# Side-chain swaps in an antibody against an ABM domain

The binder covered an acidic, helical face of an ABM domain-containing protein from the Terrabacteria group, along with some neighbouring strand residues. It was an antibody Fv, made of heavy-chain (HC) and light-chain (LC) variable domains. All structures and binding effects described here were computed, and none was measured.

Target: MKFIQVMEFKSTIEEAQKGLEEYIEVAGSKTTARVVTICVDRDDPETIIQIIEFDSYESAMQNNELDETQESSSEHEENVGSVTFRNLDVAGVYEL

Starting binder: VH: QVQLVQSGAEVKKPGSSVKVSCKASGGTDALNGVSWVRQAPGQGLEWMGGINRQRVVRNYAQKFQGRVTITADESSAYMELSSLRSEDTAVYYCATPDPGKSYLVFAYWGQGTLVTVSS VL: DIQMTQSPSTLSASVGDRVTITCRASQNIKGRLAWYQQKPGKAPNLLIYKASTLQTGVPSRFSGSGSGTEFTLTISSLQPDDLATYYCQQYRIRATFGQGTKVEVK

Folding the sequences together gives this model.
């Protein structure tokens, strides 16, 4: 079952994109993440949402156990403080 | 504010398993990140492993890989250690971070659980 | 795994002395270092994280410094309440404690 991890935190979009791009460079082909979509709340420009797609819950666990991912996550938490996560099993995908 | 209360002392025989519990109170999502750290008599601290449920991550120290299982839900955390040896005699602590900090920075600690392994 | 080596293993000091404990990592851990204090029969207490940030409620006589592979914990004026064993711990990749430094009264 495909799996999505959603992150919400307070930052600027510039800082959030920089952090994501640094992670992508360091992790390279080791990451099991398929797609990362980074958003800013239209009504609250300090609220950042990152949507991370994986092939499965197990794939996400594997990615998050990588040394590169753990270091990036640690730095991110120290920089922004509070991060809210939603861990979602994908029930379906519909193309319209 | 977070309080961690662990299960009571245990006496075990070599080759058996032990499961130590840790319950959290006084904080929202206190067990989203939890680690287990042990201390043999007269010895230093030894990290065994940890889980962060919110981030979907779990790690074990290589020394314990294959013998330790760490699980948690919103109110309780558990550490199970199998194939016990006399060298596993130690006090076992659960520990958690402040909210929003690395789950490997241990701001709150349980009172400890003595596990004695003897024949 | 990243190894952490503390020195000295035991330190004797008088009340009022400046105490310095060092911790060396086997590889670069940037600033991902914590310090803990443990008194006999008690769980450890977090003193410092991110190498130099004091945990809330920790007296200002405690300070930390360093980055990369070399770190220090300093107690500017030793108090009787500071007699304990001190541990460093890296958290860059998993977690590893140093072997501890016991601080005793001279």
């Amino acid at each position: 079952m495909k799996f999505i991890q959603v992150m919400e935190f307070k930052s600027t979009i510039e800082e959030a994109q920089k952090g994501l791009e640094e992670y992508i460079e360091v992790a390279g082909s080791k990451t099991t993440a398929r797609v990362v979509t980074i958003c800013v709340d239209r009504d609250d420009p300090e609220t950042i949402i990152q949507i991370i797609e994986f092939d499965s819950y197990e794939s996400a666990m594997q990615n998050n156990e990588l040394d590169e991912t753990q270091e990036s996550s640690s730095e991110h938490e120290e920089n922004v403080g509070s991060v809210t996560f939603r861990n979602l099993d994908v029930a379906g995908v519909y193309e319209l | 504010q977070v309080q961690l209360v662990q299960s009571g002392a245990e006496v075990k025989k070599p080759g058996s398993s032990v499961k130590v519990s840790c319950k959290a109170s006084g904080g929202t999502d206190a067990l989203n990140g939890v680690s287990w750290v042990r201390q043999a008599p007269g010895q230093g601290l030894e990290w065994m492993g940890g889980i962060n449920r919110q981030r979907v991550v779990r790690n074990y120290a290589q020394k314990f890989q294959g013998r330790v299982t760490i699980t948690a839900d919103e109110s309780s955390a558990y550490m199970e250690l199998s194939s016990l040896r006399s060298e596993d005699t130690a006090v076992y602590y659960c520990a958690t971070p402040d909210p929003g900090k690395s789950y490997l920075v241990f701001a709150y600690w349980g009172q400890g659980t003595l596990v004695t392994v003897s024949s | 795994d990243i190894q952490m080596t503390q020195s000295p293993s035991t330190l004797s000091a008088s009340v009022g002395d400046r105490v310095t404990i060092t911790c060396r990592a086997s590889q670069n851990i940037k600033g991902r270092l914590a310090w803990y204090q443990q008194k006999p029969g008690k769980a450890p207490n977090l003193l410092i994280y991110k190498a130099s940030t004091l945990q809330t409620g920790v007296p200002s006589r405690f300070s930390g410094s360093g980055s990369g592979t070399e770190f220090t914990l300093t107690i500017s004026s030793l108090q009787p309440d500071d007699l304990a064993t001190y541990y460093c711990q890296q958290y860059r990749i998993r977690a590893t404690f140093g072997q501890g430094t016991k601080v005793e009264v001279k």

Numbering runs sequentially along each chain and follows no antibody scheme. Binder residues carry HC or LC, and unprefixed residues are the target's. Each mutant was built from and compared with the working design, the best so far, and only improvements were carried forward.

## HC N52T and HC R55M

In CDR-H2, HC Asn52 had no steady target contact. HC Arg55 formed a salt bridge with Glu77, hydrogen-bonded to Ser73, lay against Phe85 and made backbone hydrogen bonds with Gln5 and Asn64.

The prediction was that these swaps greatly weakened binding. No reliable pose emerged. Methionine is long but uncharged, so losing the salt bridge was a plausible cause, although HC N52T could have contributed.

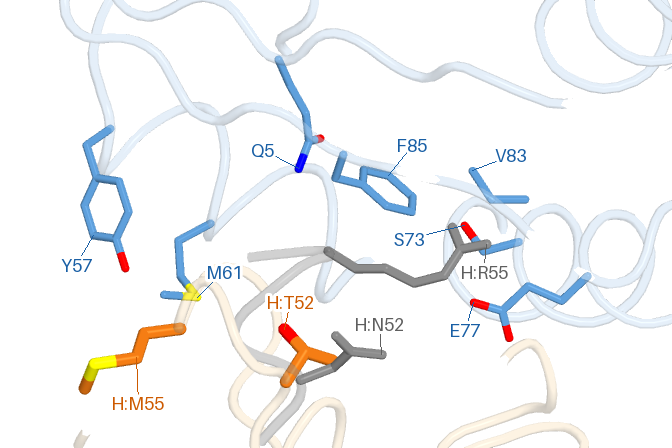
HC R55M and HC N52T laid onto the earlier pose near Ser73, Glu77 and Phe85, with old side chains gray, new ones orange and target residues blue. The close-ups each come from a single predicted structure, whose polar contacts are dashed; the description keeps to bonds found in a majority of the models.

## HC R55H

This swap changed only HC Arg55, the partner of Ser73, Glu77 and Phe85.

Given histidine, the binder was expected to bind far worse. Its placement became uncertain. Histidine is shorter and mostly neutral, which suggested that the site needed arginine's reach and charge.

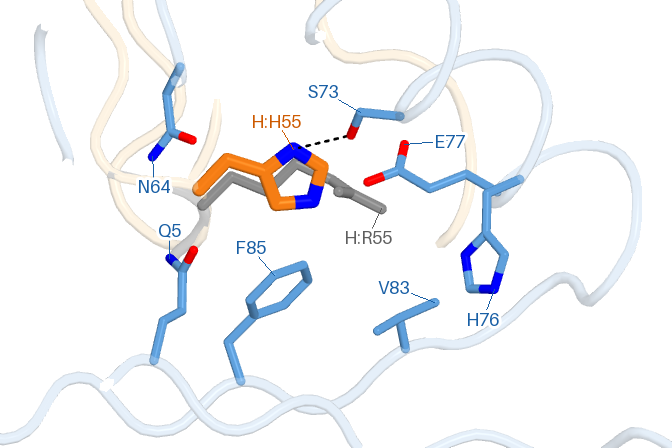
HC R55H with Ser73, Glu77 and Phe85.

## HC Q54I

HC Gln54 rested on strand residue Phe85 and made a backbone hydrogen bond with Asn87.

Predicted affinity stood below that of the working design, and no trustworthy pose was found. Isoleucine might seem a good neighbour for phenylalanine, but branching close to the backbone may have suited this loop poorly.

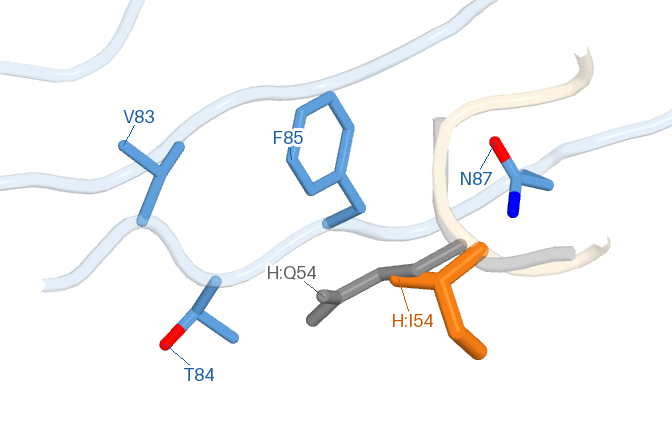
HC Q54I with Phe85 and Asn87.

## LC I93H and LC R94L

In CDR-L3, LC Ile93 only grazed Asp67, while LC Arg94 formed a salt bridge with it.

With both swaps in place, modelled binding was far weaker. The complex could not be placed with confidence. Leucine offers a carboxylate no partner, a likely cost that could not be separated from the histidine's effect.

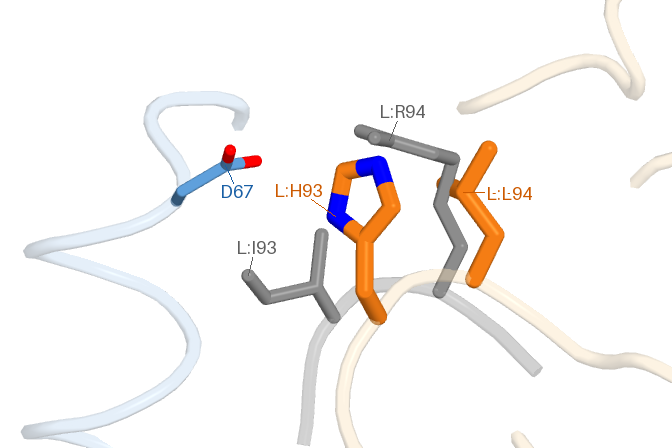
LC I93H and LC R94L with Asp67.

## HC V56S and LC K50H

HC Val56 nestled against Tyr57, Met61 and Asn87 and made a backbone hydrogen bond with Asn64. LC Lys50, in CDR-L2, lay against Glu78.

The calculations suggested a large loss of binding and gave no dependable pose. Serine probably covered the hydrophobic patch poorly, and histidine removed a positive charge near an acid. Either could have mattered.

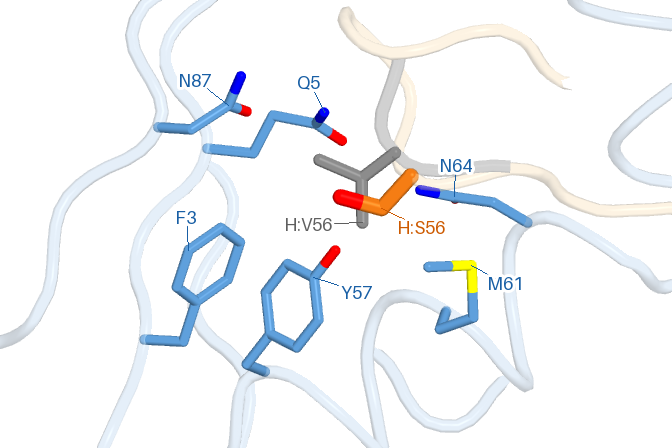
HC V56S laid onto the earlier pose near Tyr57, Met61 and Asn87.

## HC R58P and HC S102L

HC Arg58 touched Met61 and paired with Glu65. HC Ser102, in CDR-H3, made a backbone hydrogen bond with Glu77.

This mutant was predicted to bind far worse, and its contacts were unresolved. Proline may have distorted CDR-H2, but leucine's share of the loss was unknown.

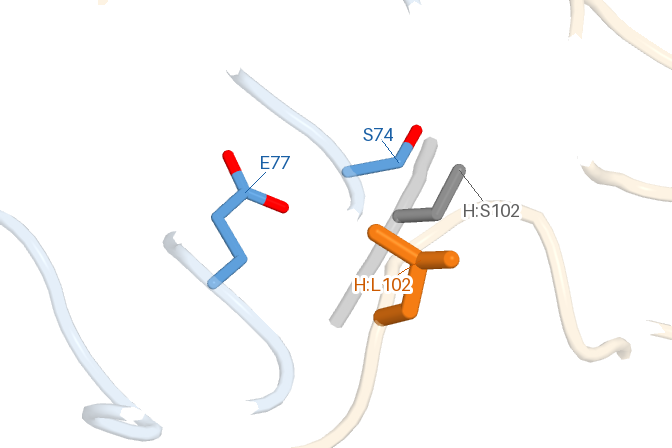
HC S102L with Ser74 and Glu77.

## HC R58D and HC N59G

These swaps replaced HC Arg58, the partner of Glu65, and HC Asn59, which hydrogen-bonded to Gln70.

Computed affinity fell below the working design's, with no convincing pose. Aspartate could have repelled Glu65, while glycine removed a hydrogen-bonding side chain and may have loosened the loop.

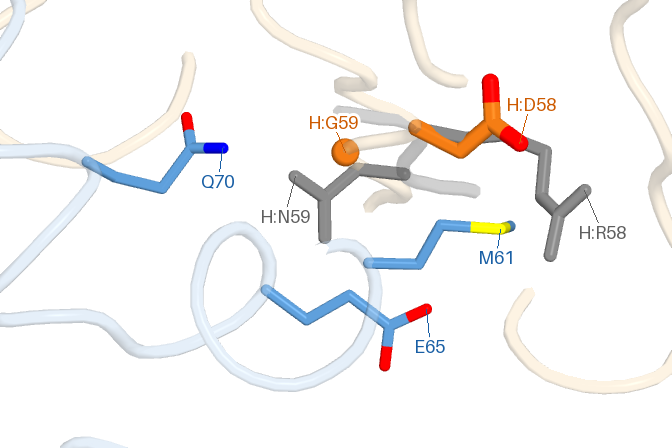
HC R58D and HC N59G with Met61, Glu65 and Gln70.

## HC V57P

HC Val57 sat against helix residues Asn64 and Glu65.

With proline there, predicted binding was much weaker. The binder found no settled position. Proline lacks a backbone NH and restricts the chain's shape, so it may have disrupted the neighbouring backbone hydrogen bonds.

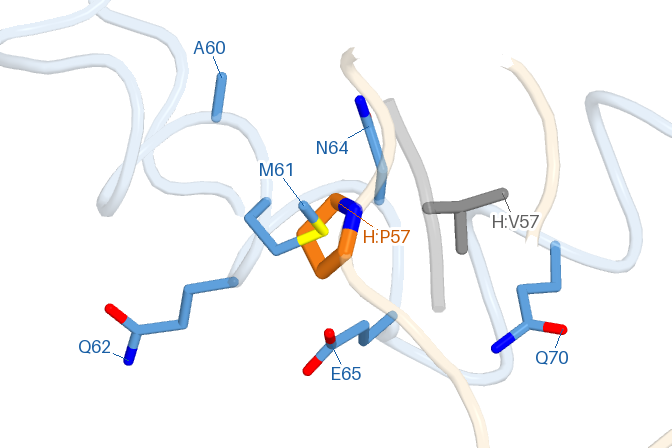
HC V57P laid onto the earlier pose near Asn64 and Glu65.

## HC R55V and LC Y91S

HC Arg55 reached Ser73, Glu77 and Phe85, whereas LC Tyr91 merely brushed Ser74.

The forecast was a steep drop in binding, and the pose was unreliable. Short, nonpolar valine could not pair with Glu77, a likely explanation, though LC Tyr91 might also have supported its own loop.

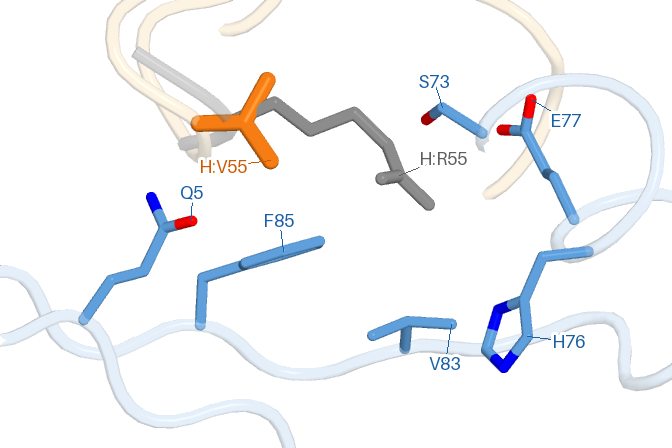
HC R55V with Ser73, Glu77 and Phe85.

## HC R55Y and LC R94Y

HC Arg55 and LC Arg94 formed salt bridges with Glu77 and Asp67, respectively.

Given two tyrosines, the binder was expected to bind far worse. No credible arrangement emerged. Tyrosine can donate a hydrogen bond but lacks the positive charge that probably suited these acids.

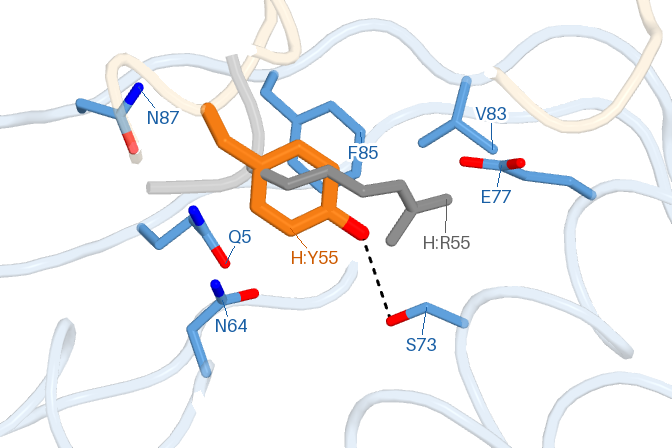
HC R55Y with Ser73, Glu77 and Phe85.

## HC S102Y

HC Ser102 met the target only through its backbone hydrogen bond with Glu77.

Predicted affinity stood far above the working design's, and the swap was carried forward. Tyrosine kept that bond and spread over Ser73, Ser74 and Glu77. HC Tyr103 gained a hydrogen bond to Gln70 and LC Arg92 a backbone one with Ser74, while HC Arg55 lost its bond to Ser73. The small target serines probably left room for a broad ring to lie against the helix.

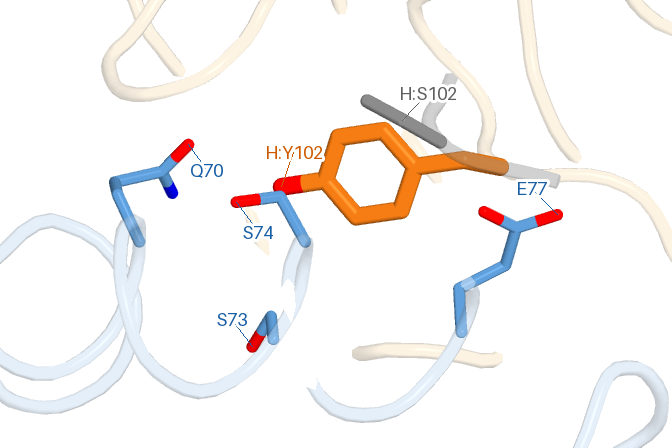
HC S102Y with Ser73, Ser74 and Glu77.

## HC R58L and LC G31A

In the updated working design, HC Arg58 only skimmed Met61 and Glu65. LC Gly31, in CDR-L1, grazed Glu78.

With these swaps, computed binding was weaker. Leucine settled against Met61, alanine still hardly touched Glu78, and LC Arg32 gained a hydrogen bond to Ser74's backbone. HC Val57 lost contact with Glu65. Removing positive charge from an acidic neighbourhood may have hurt, but the contacts gave no clear explanation.

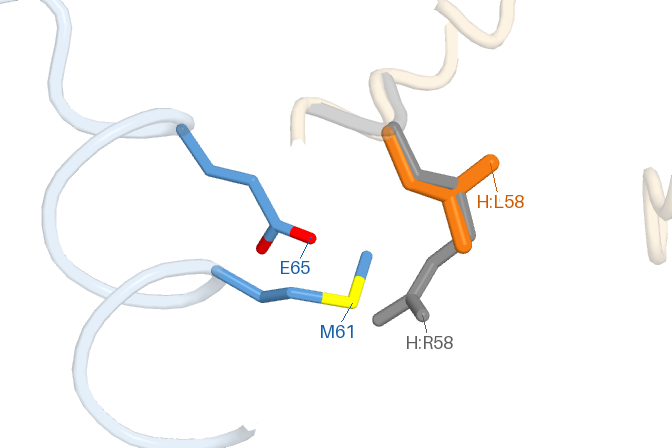
HC R58L with Met61 and Glu65.

## HC Q54N and HC Y102S

HC Gln54 touched Phe85 and made backbone hydrogen bonds with Gln5 and Asn87. HC Tyr102 covered Ser73, Ser74 and Glu77.

The prediction was a large loss of binding. Asparagine preserved glutamine's contacts, but serine scarcely reached Glu77. The HC Tyr103 and LC Arg92 hydrogen bonds disappeared, as did a salt bridge from LC Arg32 to Glu75. Because tyrosine alone had helped so much, its removal was the likelier cause.

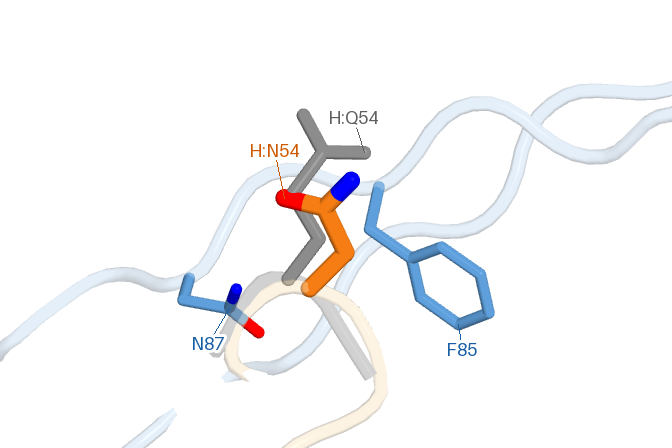
HC Q54N with Phe85 and Asn87.

## HC Y102K

This swap replaced only HC Tyr102, the ring lying over Ser73, Ser74 and Glu77.

Given lysine, the binder was expected to bind worse. The new residue made only glancing contact with Glu77. HC Tyr103 lost Gln70, LC Arg32 its bridge to Glu75, and LC Lys50 its contact with Glu78. Even beside an acid, broad packing apparently mattered more here than charge.

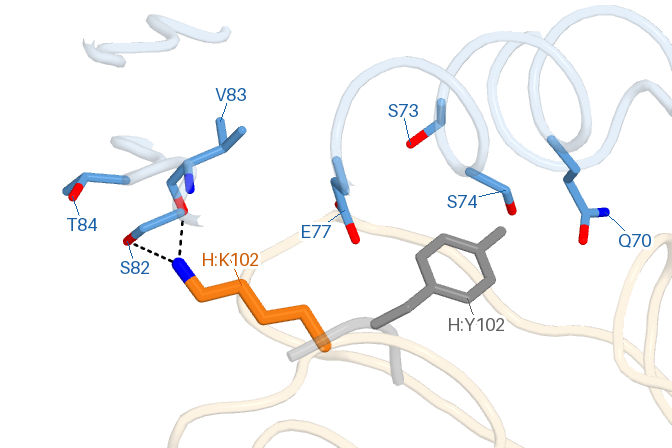
HC Y102K with Ser73, Ser74 and Glu77.

## HC K101L and LC R32L

HC Lys101 hardly touched Glu77. LC Arg32 formed salt bridges with Glu71, Glu75 and Glu78 and lay against Ser74 and Glu75.

Modelled affinity rose above the working design's, and both swaps were kept. HC Leu101 remained peripheral, while LC Leu32 fitted against Ser74, Glu75 and Glu78. HC Tyr102 gained a hydrogen bond to Ser73, LC Lys30 packed against Glu75, and HC Val57 lost Glu65. Exposed salt bridges compete with water, so covering the glutamates' hydrocarbon stems may have been worth more, though neither swap was tested alone.

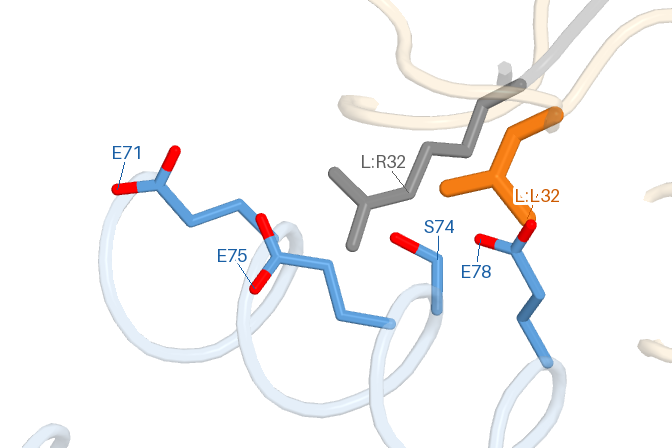
LC R32L with Glu71, Ser74, Glu75 and Glu78.

## HC G100D and LC R92K

HC Gly100 brushed Glu77 and Ser82. LC Arg92 lay against Glu71, formed a salt bridge with it and made a backbone hydrogen bond with Ser74.

With both swaps in place, predicted binding was about the same, so neither was kept. Lysine reproduced arginine's contacts and aspartate made no steady ones, suggesting that either basic residue could serve Glu71.

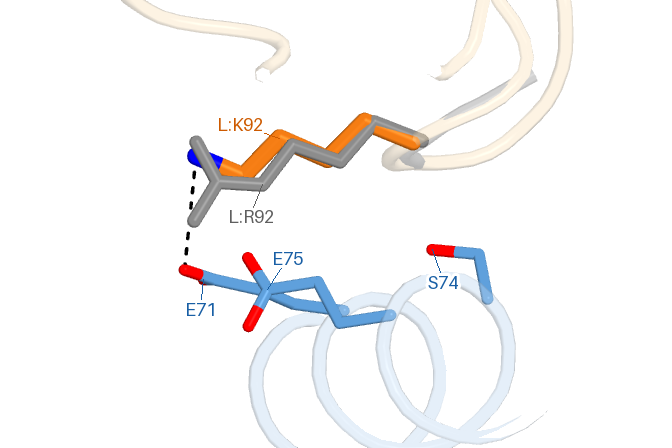
LC R92K with Glu71, Ser74 and Glu75.

## HC P97G and LC I93R

HC Pro97, in CDR-H3, had no lasting target contact. LC Ile93 now rested against Asp67 and Glu71.

The calculations indicated stronger binding, and both swaps entered the working design. Arginine formed salt bridges with both acids and also touched Gln70, while HC Tyr103 lost its bond to Gln70. A polar partner probably suited these carboxylates better than isoleucine. Glycine stayed off the target but could have helped by relaxing its loop.

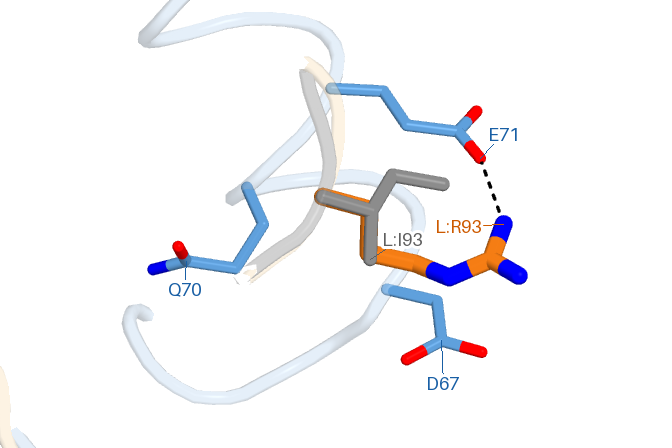
LC I93R with Asp67, Gln70 and Glu71.

## LC R93N

LC Arg93 paired with Asp67 and Glu71 and lay against Gln70.

Given asparagine, the binder was expected to bind about as well, and arginine stayed. Asparagine touched and hydrogen-bonded to both acids. HC Gln54 gained a backbone hydrogen bond with Gln5, and LC Arg94 a bond to Glu65's backbone. Neutral hydrogen bonds could apparently stand in for the salt bridges here.

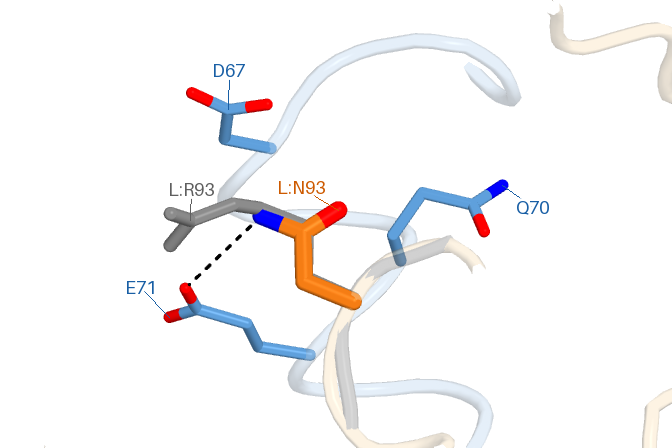
LC R93N with Asp67, Gln70 and Glu71.

## What the target wanted from a binder

The best design carried HC P97G, HC K101L, HC S102Y, LC R32L and LC I93R. It was predicted to bind far better than the starting binder, with a confidently modelled interface.

Final binder: VH: QVQLVQSGAEVKKPGSSVKVSCKASGGTDALNGVSWVRQAPGQGLEWMGGINRQRVVRNYAQKFQGRVTITADESSAYMELSSLRSEDTAVYYCATGDPGLYYLVFAYWGQGTLVTVSS VL: DIQMTQSPSTLSASVGDRVTITCRASQNIKGLLAWYQQKPGKAPNLLIYKASTLQTGVPSRFSGSGSGTEFTLTISSLQPDDLATYYCQQYRRRATFGQGTKVEVK

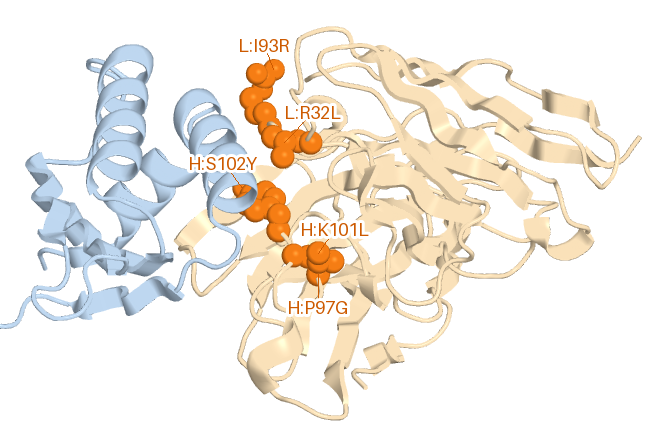
The whole final complex, with the target pale blue, the binder pale orange and side chains that differ from the start as orange spheres.

The predictions favored an intact CDR-H2: arginine at HC 55 reaching Glu77, valine at HC 56 against Tyr57 and Met61, and HC Gln54, HC Val57 and HC Asn59 alongside. They also favored tyrosine at HC 102, covering Ser73, Ser74 and Glu77, over serine or lysine.

Along the acidic helix, they favored a mixture of packing and polar contacts. The best design placed leucine at LC 32 and positive side chains at LC 30, LC 50, LC 92 and LC 94, with arginine or asparagine at LC 93. Most of this light-chain evidence came from paired swaps or contacts alone and was less certain.

The predictions argued against replacing HC Arg55, putting isoleucine at HC 54 or introducing proline into CDR-H2. Mutants lacking HC Arg58 or LC Arg94 also fared worse, always alongside another swap. Adding positive charge wherever an acid lay nearby was no reliable guide, since each side chain also had to fit the surface beneath it.